Interviewer: The target is a DNA2/NAM7 helicase-like C-terminal domain-containing protein from Microbacterium sp. TPD7012, with this sequence: MWSPSTLFERLSGHLPEENRFRLTRQYRMIPPIGAMISSCFYDGWLESAPKPVLAGYETLGKPVLWLDTSRLKDRRETRDPRNAGSFVNHCEADLTISRLQSINTAIERGLIPSGAGDGRLHVIVISPYRSQLDELQRRIDRIKQTLNHLAIDVESVDAVQGRECDLAVLSVTRSNDRQQLGFLADAYWRRINVALSRARYGLTIVGDAAFCSGSPGGLKRVIDYMRSNLDDCEVRAV

The binder is a nanobody, numbered sequentially along its chain, and it starts as: QVQLQESGGGLVQAGGSLRLSCAASGNILNSSNGGWYRQAPGKEREFVAAILSFGLPLYADSVKGRFTISRDNAKNTVYLQMNSLKPEDTAVYYCASRKPEYWGQGTQVTVSS

Predicted complex (target, then binder):
């Protein structure tokens, strides 16, 4: 029976399973995204099959985009008093919603094609924190009628394992002055790889790049890569 | 200038085993970021196996379960143990590094039926 997961995920085995012994060529991501993943998490050994970009997506920016909140006064996380150990980042939620609206408008104006099948592009919005997922879901639900060109899922990192989408938006969530990256610390680099390798055509990361660069880890490697690969990547101060 | 030198190739009967070695020269080799590709006549070069800096091995499906990649960081050497060899494994095997990219000259492996 045909598996719904992509060949890359079944063959690469990079979803937090250290003993996967699959092919090192991936077929999901366009090469700009695949090259970043390869460099940051595969030491350059992951090859990307040729795959056309989504026409017109350059109107939304580079295929790998970081919306950097580091200069915003409200960039910091807020602890959720109702769920100890979880966090909300309202600044990142605002920017995530604005990004979804920009994507929808680009399709509405014919700048990028509508999705295959039902005419909707599949977007997964990802956060490692349940409280942030709840906040994002609530905001998306309030404006869902204005996002009619998008099929949007809001998912944890674990829930997206084995899935793919057209576009992905990751809310980092954590931003603090104690260098506490939580679930995005280097010990969890496999989770970062999972979150950043779901999208076929476009990846947007929303978060405090200065905070993420302050400690060794997968996100620091991503930022360093993006700053060194300006043809395909942009760290955009917001 | 970095050079990668393969050794251990040769002629072997089907079902047999060979061990390939890749020794590297120069200053890049405190990180054992090494891998193997192979190229059969008339075919494109294909990935065989790699060992990541974290120690995680990666294998092509066609060799999984039969080949084992390993490294010896003290000797700056990567090994490919090839068991249960088949005639379709016949190829020139190339050692490679990534970041930066270097290639060895290749070693012939011939598996007779």
């Amino acid at each position: 029976m045909w598996s719904p997961s992509t060949l890359f995920e079944r063959l690469s085995g990079h979803l937090p399973e250290e003993n996967r012994f699959r092919l090192t060529r991936q077929y999901r991501m366009i090469p700009p995204i695949g090259a970043m993943i390869s460099s940051c998490f595969y030491d350059g050994w992951l090859e990307s099959a040729p795959k056309p970009v989504l026409a017109g997506y350059e109107t939304l920016g580079k295929p790998v985009l970081w919306l950097d909140t580091s200069r915003l006064k409200d960039r910091r996380e807020t602890r959720d008093p109702r769920n100890a150990g979880s966090f909300v980042n309202h600044c990142e939620a605002d920017l995530t919603i604005s990004r979804l609206q920009s994507i929808n408008t680009a399709i509405e104006r014919g700048l990028i094609p509508s999705g295959a099948g039902d005419g909707r592009l599949h977007v997964i919005v990802i956060s490692p924190y349940r409280s942030q997922l709840d906040e994002l879901q609530r905001r998306i639900d309030r404006i869902k009628q204005t996002l009619n060109h998008l099929a949007i899922d809001v998912e944890s990192v674990d829930a997206v394992q084995g899935r793919e989408c057209d576009l992905a938006v990751l809310s980092v969530t954590r931003s603090n002055d104690r260098q506490q990256l939580g679930f995005l610390a280097d010990a969890y680099w496999r989770r970062i790889n999972v979150a950043l390798s779901r999208a076929r055509y476009g990846l947007t990361i929303v978060g405090d790049a200065a905070f993420c660069s302050g400690s060794p880890g997968g996100l620091k490697r991503v930022i360093d890569y993006m700053r060194s690969n300006l043809d395909d990547c942009e760290v955009r101060a917001v | 200038q970095v050079q990668l030198q393969e050794s251990g190739g040769g002629l072997v009967q089907a079902g047999g085993s060979l061990r390939l070695s890749c020794a590297a020269s120069g200053n890049i080799l405190n990180s054992s970021n090494g891998g193997w590709y192979r190229q059969a006549p008339g075919k494109e070069r294909e990935f065989v196996a790699a060992i990541l800096s974290f120690g995680l091995p990666l294998y092509a499906d066609s060799v999984k379960g039969r080949f084992t990649i390993s490294r010896d960081n003290a000797k700056n050497t990567v090994y490919l143990q090839m068991n249960s060899l088949k005639p379709e494994d016949t190829a020139v095997y190339y050692c490679a590094s990534r970041k930066p990219e270097y290639w060895g000259q290749g070693t012939q492996v011939t598996v007779s039926s």

Where do they meet?

Designer: Mainly along a target loop from Tyr42 to Glu47, with Ser39, Thr24 and Trp189 also involved. The binder's Asn33, Tyr37, Phe47, Ala50, Leu52 and Arg98 gather around the target's Trp45, and binder Ser53 hydrogen-bonds to target Asp43. All structures and outcomes here come from computation, with no affinity measured.

Interviewer: What happens with Asn30→Ser, Phe54→Ser and Arg98→Lys together?

Designer: Predicted affinity is higher, and this variant becomes the parent sequence. Position 30 in CDR1 has no lasting target contact either way. In CDR2, Phe54 rests against the target's Trp189, which serine only grazes. In CDR3, lysine keeps the arginine's packing against target Gly44 and Trp45 but loses its hydrogen bond to the Gly44 backbone. These thinner contacts don't explain the gain, and no single mutation can take the credit.

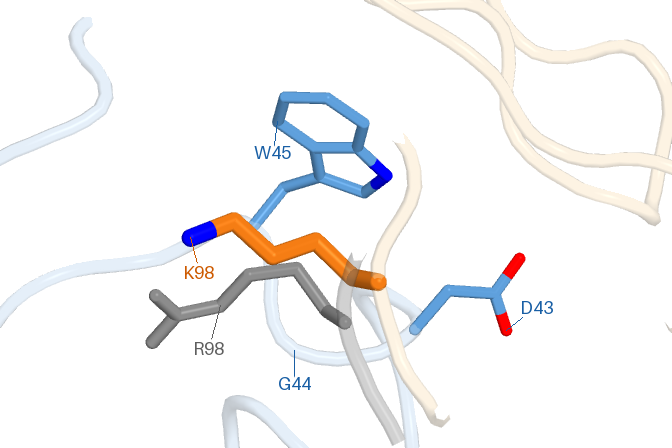
Arg98→Lys beside target Asp43, Gly44 and Trp45, with the old side chain gray, the new one orange and target residues blue. Only one of the repeated predictions is pictured each time, with dashes for its possible hydrogen bonds; the text counts only contacts that most of the models share.

Interviewer: What about Ser53→Arg in CDR2?

Designer: The calculation strongly disfavors it. Ser53 hydrogen-bonds to the target's Asp43 through both backbone and side chain, while arginine keeps only the backbone bond. The pose shifts: binder Leu56 settles against target Trp189, but Lys98 and Lys99 lose their packing on target Gly44 and Asp43. An opposite charge alone apparently doesn't replace a short, well-placed hydroxyl.

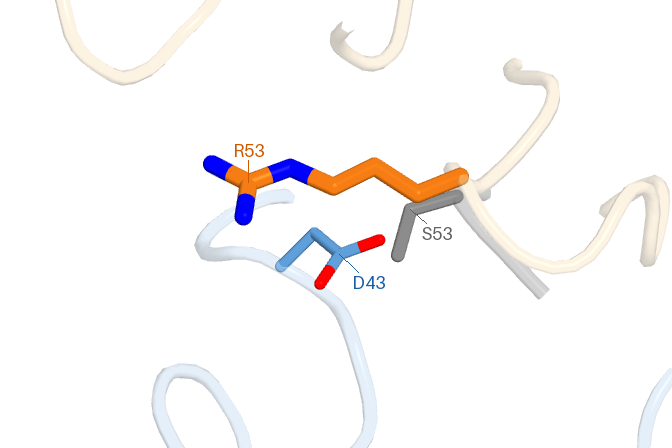
Ser53→Arg beside the target's Asp43.

Interviewer: And Ser97→Gly in CDR3?

Designer: Predicted affinity is much lower. Ser97 only brushes the target's Trp45, yet with glycine the complex cannot be placed reliably. So slight a contact hardly explains that. Glycine's flexibility may loosen the stretch that presents the binder's Lys98 and Lys99.

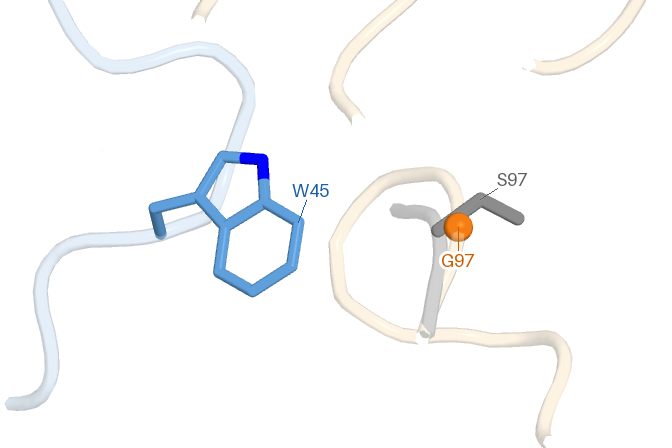
Ser97→Gly near target Trp45, with the variant overlaid on the parent's pose.

Interviewer: How does the neighboring Ala96→Lys fare?

Designer: It is disfavored by the calculation. Lysine lies against the target's Trp45, which alanine scarcely reaches, and binder Lys98 gains a hydrogen bond to the target's Gly44 backbone. However, binder Lys99 loses its bond to the side chain of target Ser39. The added bulk may rearrange CDR3 at a cost that the new contacts don't repay.

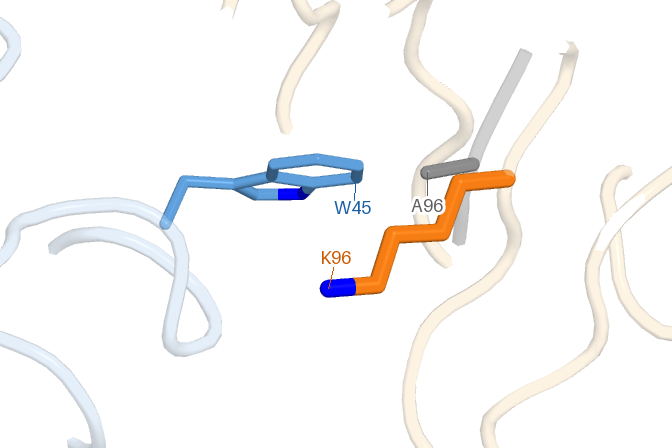
Ala96→Lys beside the target's Trp45.

Interviewer: Suppose we combine Leu52→Tyr, Ser53→Ala and Lys99→Thr.

Designer: Predicted affinity falls sharply, and no dependable pose emerges. In the parent sequence, Leu52 nestles against the target's Tyr42, Asp43 and Trp45, Ser53 bonds to Asp43, and Lys99 bonds to Ser39 while leaning on Asp43. Tyrosine adds bulk, alanine removes a hydroxyl and threonine shortens the reach. Any of these could matter.

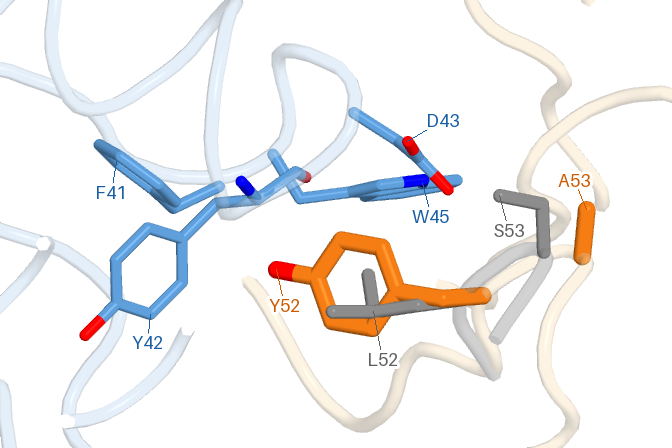
Leu52→Tyr and Ser53→Ala near target Phe41, Tyr42, Asp43 and Trp45, overlaid on the parent's pose.

Interviewer: What if Ser53→Arg comes with Leu56→Asp and Pro57→Thr, all in CDR2?

Designer: Predicted affinity is about unchanged, so the parent sequence stays. This time Arg53 keeps the backbone bond and forms a salt bridge with the target's Asp43. Leu56 only skims target Trp189 and Arg190, whereas Asp56 makes a salt bridge with Arg190. Position 57 has no persistent contact before or after. Arginine's effect evidently depends on its neighbors, which seem to offset its earlier cost.

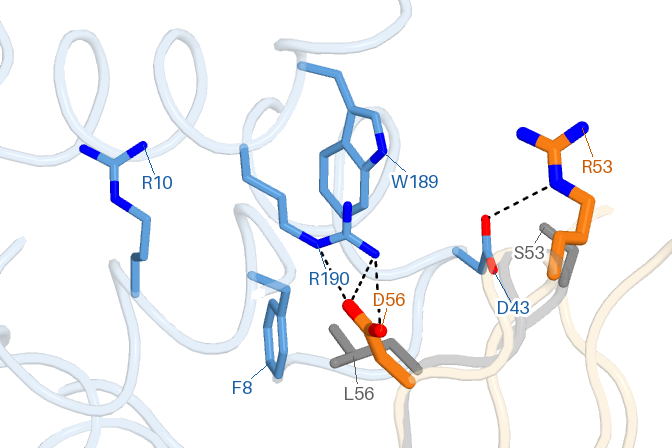
Leu56→Asp and Ser53→Arg with target Phe8, Arg10, Asp43, Trp189 and Arg190.

Interviewer: And Pro57→Thr alone?

Designer: The calculation favors it, and it joins the parent sequence. Neither residue holds a contact with the target, but binder Ser54 now rests against target Trp189, and binder Leu56 against target Tyr42. Proline restricts the backbone, so replacing it plausibly lets CDR2 settle closer. This also suggests that Arg53 and Asp56 together cancel the benefit in the previous variant, despite their salt bridges.

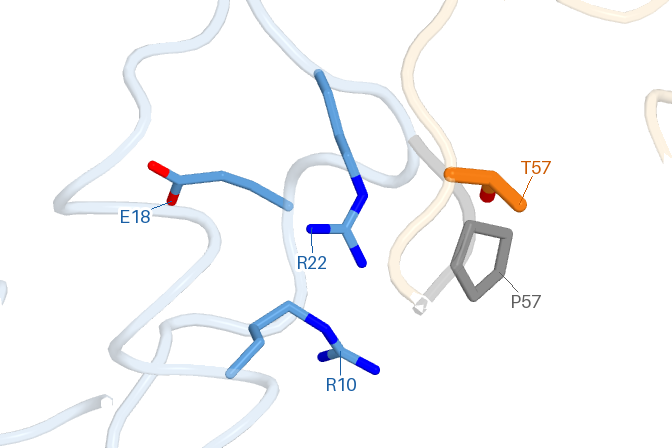
Pro57→Thr with the target's Arg10, Glu18 and Arg22.

Interviewer: What does Leu52→His do?

Designer: It is heavily disfavored by the calculation, leaving the binding arrangement uncertain. Leucine offers a branched, nonpolar surface to the target's Tyr42, Asp43 and Trp45. Histidine's flat, polar ring probably fits that largely aromatic spot poorly.

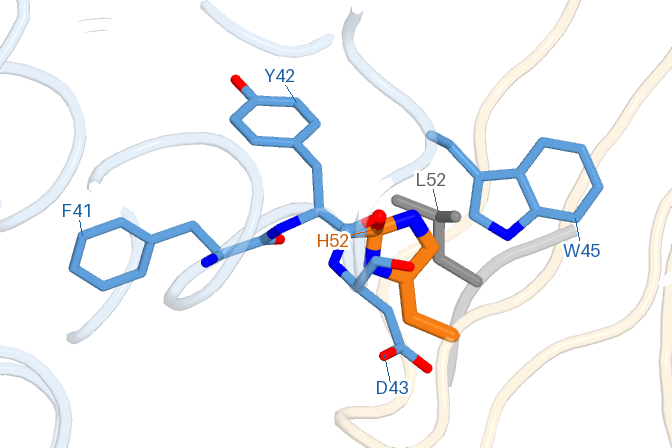
Leu52→His beside target Phe41, Tyr42, Asp43 and Trp45.

Interviewer: How about Asn33→Asp, Leu52→Met and Tyr59→Gln?

Designer: Predicted affinity is far lower, with no trustworthy placement. Asn33 in CDR1 sits against the target's Asp43 and Trp45 and hydrogen-bonds to Trp45, so aspartate would bring a negative charge close to another. Methionine stays nonpolar but lacks leucine's branching, and Tyr59 in CDR2 has only a glancing contact with target Arg22. Repulsion is plausible, though the three effects can't be separated.

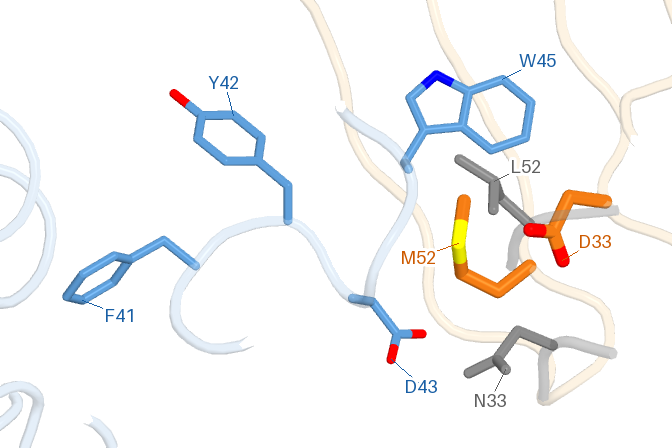
Leu52→Met and Asn33→Asp beside target Phe41, Tyr42, Asp43 and Trp45.

Interviewer: What is the effect of Lys99→Pro in CDR3?

Designer: This variant has lower predicted affinity. Lys99 hydrogen-bonds to the backbone and side chain of the target's Ser39 and lies along Ser39 and Asp43. Proline retains only a faint touch on Asp43, the pose moves, and binder Lys98 comes away from target Gly44. Proline has no hydrogen-bond donor and stiffens the loop, and both features probably contribute.

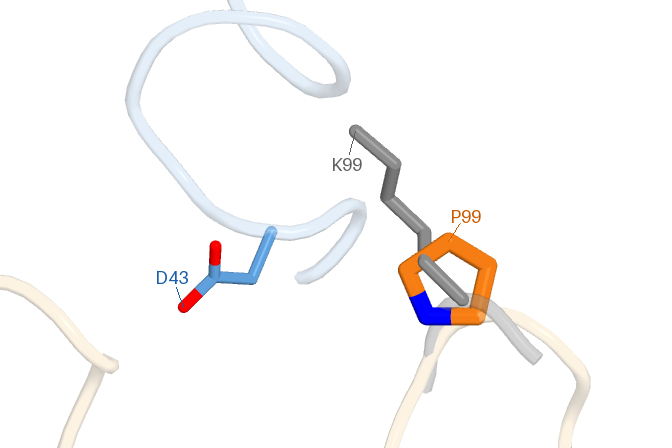
Lys99→Pro near target Asp43, with the parent overlaid on the variant's pose.

Interviewer: And Asn33→Asp with Lys98→Met and Lys99→Arg?

Designer: The calculation disfavors that by a wide margin and finds no convincing pose. Methionine removes the charge from the side chain covering target Gly44 and Trp45, while arginine changes the shape of the group that bonds to target Ser39. Asp33 again would sit near target Asp43. Its presence in two poorly rated variants makes it a suspect, but neither isolates it.

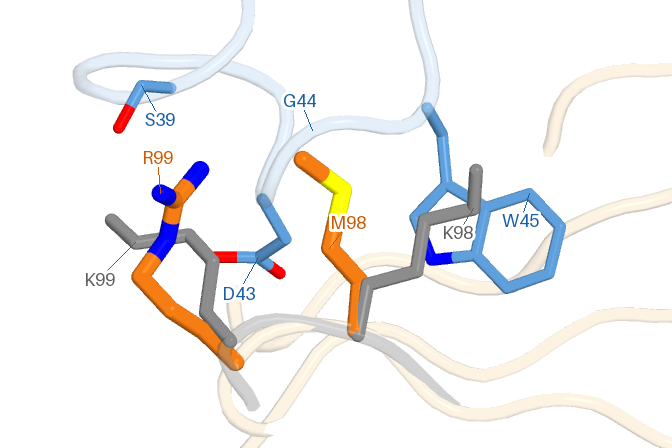
Lys99→Arg and Lys98→Met near target Ser39, Asp43, Gly44 and Trp45, overlaid on the parent's pose.

Interviewer: What comes of Gly34→Ile, Ser54→Ala and Leu56→Ile?

Designer: A large drop in predicted affinity, with the complex left unresolved. Gly34 in CDR1 lies just within reach of the target's Trp45, where isoleucine would add considerable bulk. The other mutations are milder, but they alter the residues resting on target Trp189 and Tyr42, so they may share the blame.

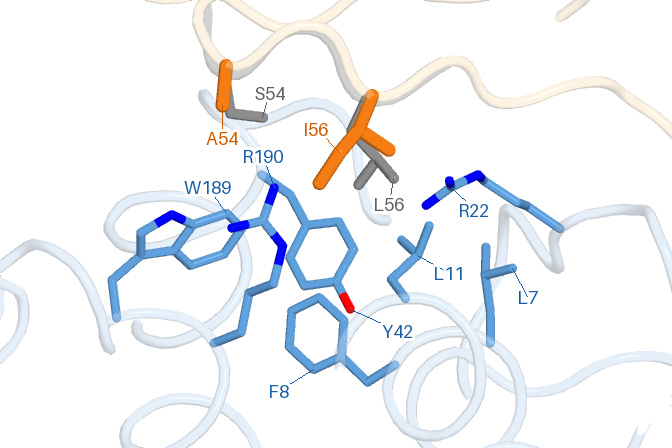
Leu56→Ile and Ser54→Ala with surrounding target residues including Tyr42, Trp189 and Arg190, overlaid on the parent's pose.

Interviewer: What about Gly34→Ser by itself?

Designer: It too is strongly disfavored by the calculation, and no reliable pose forms. Even a small side chain may crowd the target's Trp45, or the binder may need glycine's backbone freedom here. Either reading would also fit the isoleucine variant.

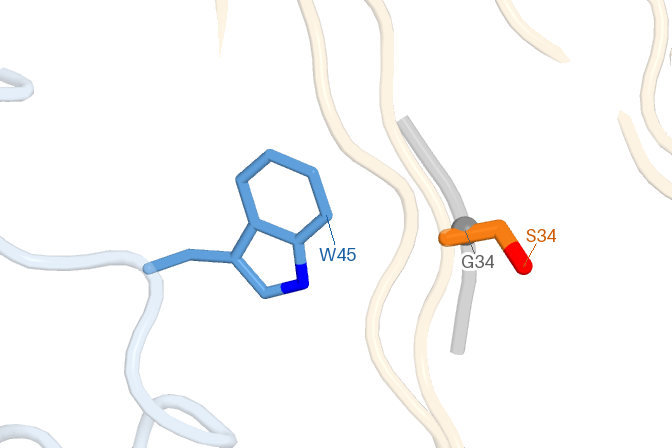
Gly34→Ser near target Trp45, overlaid on the parent's pose.

Interviewer: And Leu52→Tyr on its own?

Designer: Predicted affinity is far below that of the parent sequence, again without a credible pose. The larger ring probably can't fit where leucine meets the target's Tyr42, Asp43 and Trp45. This mutation could be enough to account for the earlier combination containing it, which leaves the effects of Ala53 and Thr99 unknown.

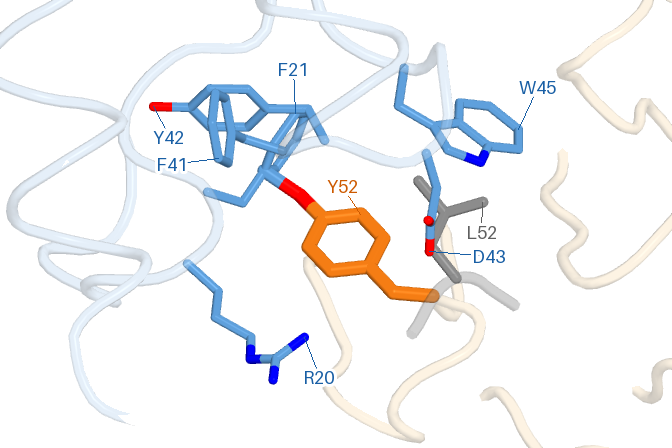
Leu52→Tyr with target Arg20, Phe21, Phe41, Tyr42, Asp43 and Trp45.

Interviewer: Which design comes out best overall?

Designer: The one carrying Asn30→Ser, Phe54→Ser, Pro57→Thr and Arg98→Lys. Its predicted affinity is much higher than the starting design's, although the modelled interface is only moderately confident. Its sequence is: QVQLQESGGGLVQAGGSLRLSCAASGNILSSSNGGWYRQAPGKEREFVAAILSSGLTLYADSVKGRFTISRDNAKNTVYLQMNSLKPEDTAVYYCASKKPEYWGQGTQVTVSS

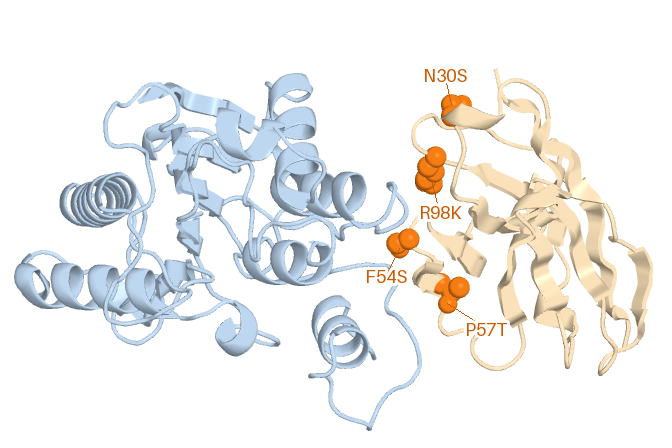
The whole final complex, with the target pale blue, the binder pale orange and the side chains that differ from the start as orange spheres.

Interviewer: So what does this target want from a binder?

Designer: The predictions favor a close fit around the target's Trp45, supplied by the binder's Asn33, Tyr37, Phe47, Ala50, Leu52 and Lys98. They prefer leucine at 52 to a ring, and glycine at 34 to even a small side chain. Along the target's polar edge, they favor a short hydroxyl at binder position 53 for Asp43 and a long hydrogen-bond donor such as Lys99 for Ser39. Threonine rather than proline at 57 appears to help binder Ser54 and Leu56 reach target Trp189 and Tyr42.

They argue against lysine at 96, glycine at 97, proline at 99, arginine alone at 53 and, less certainly, a negative charge at 33. Extra contacts or salt bridges don't guarantee higher predicted affinity here, and preserving the fit along the target's loop from Tyr42 to Trp45 seems to matter more.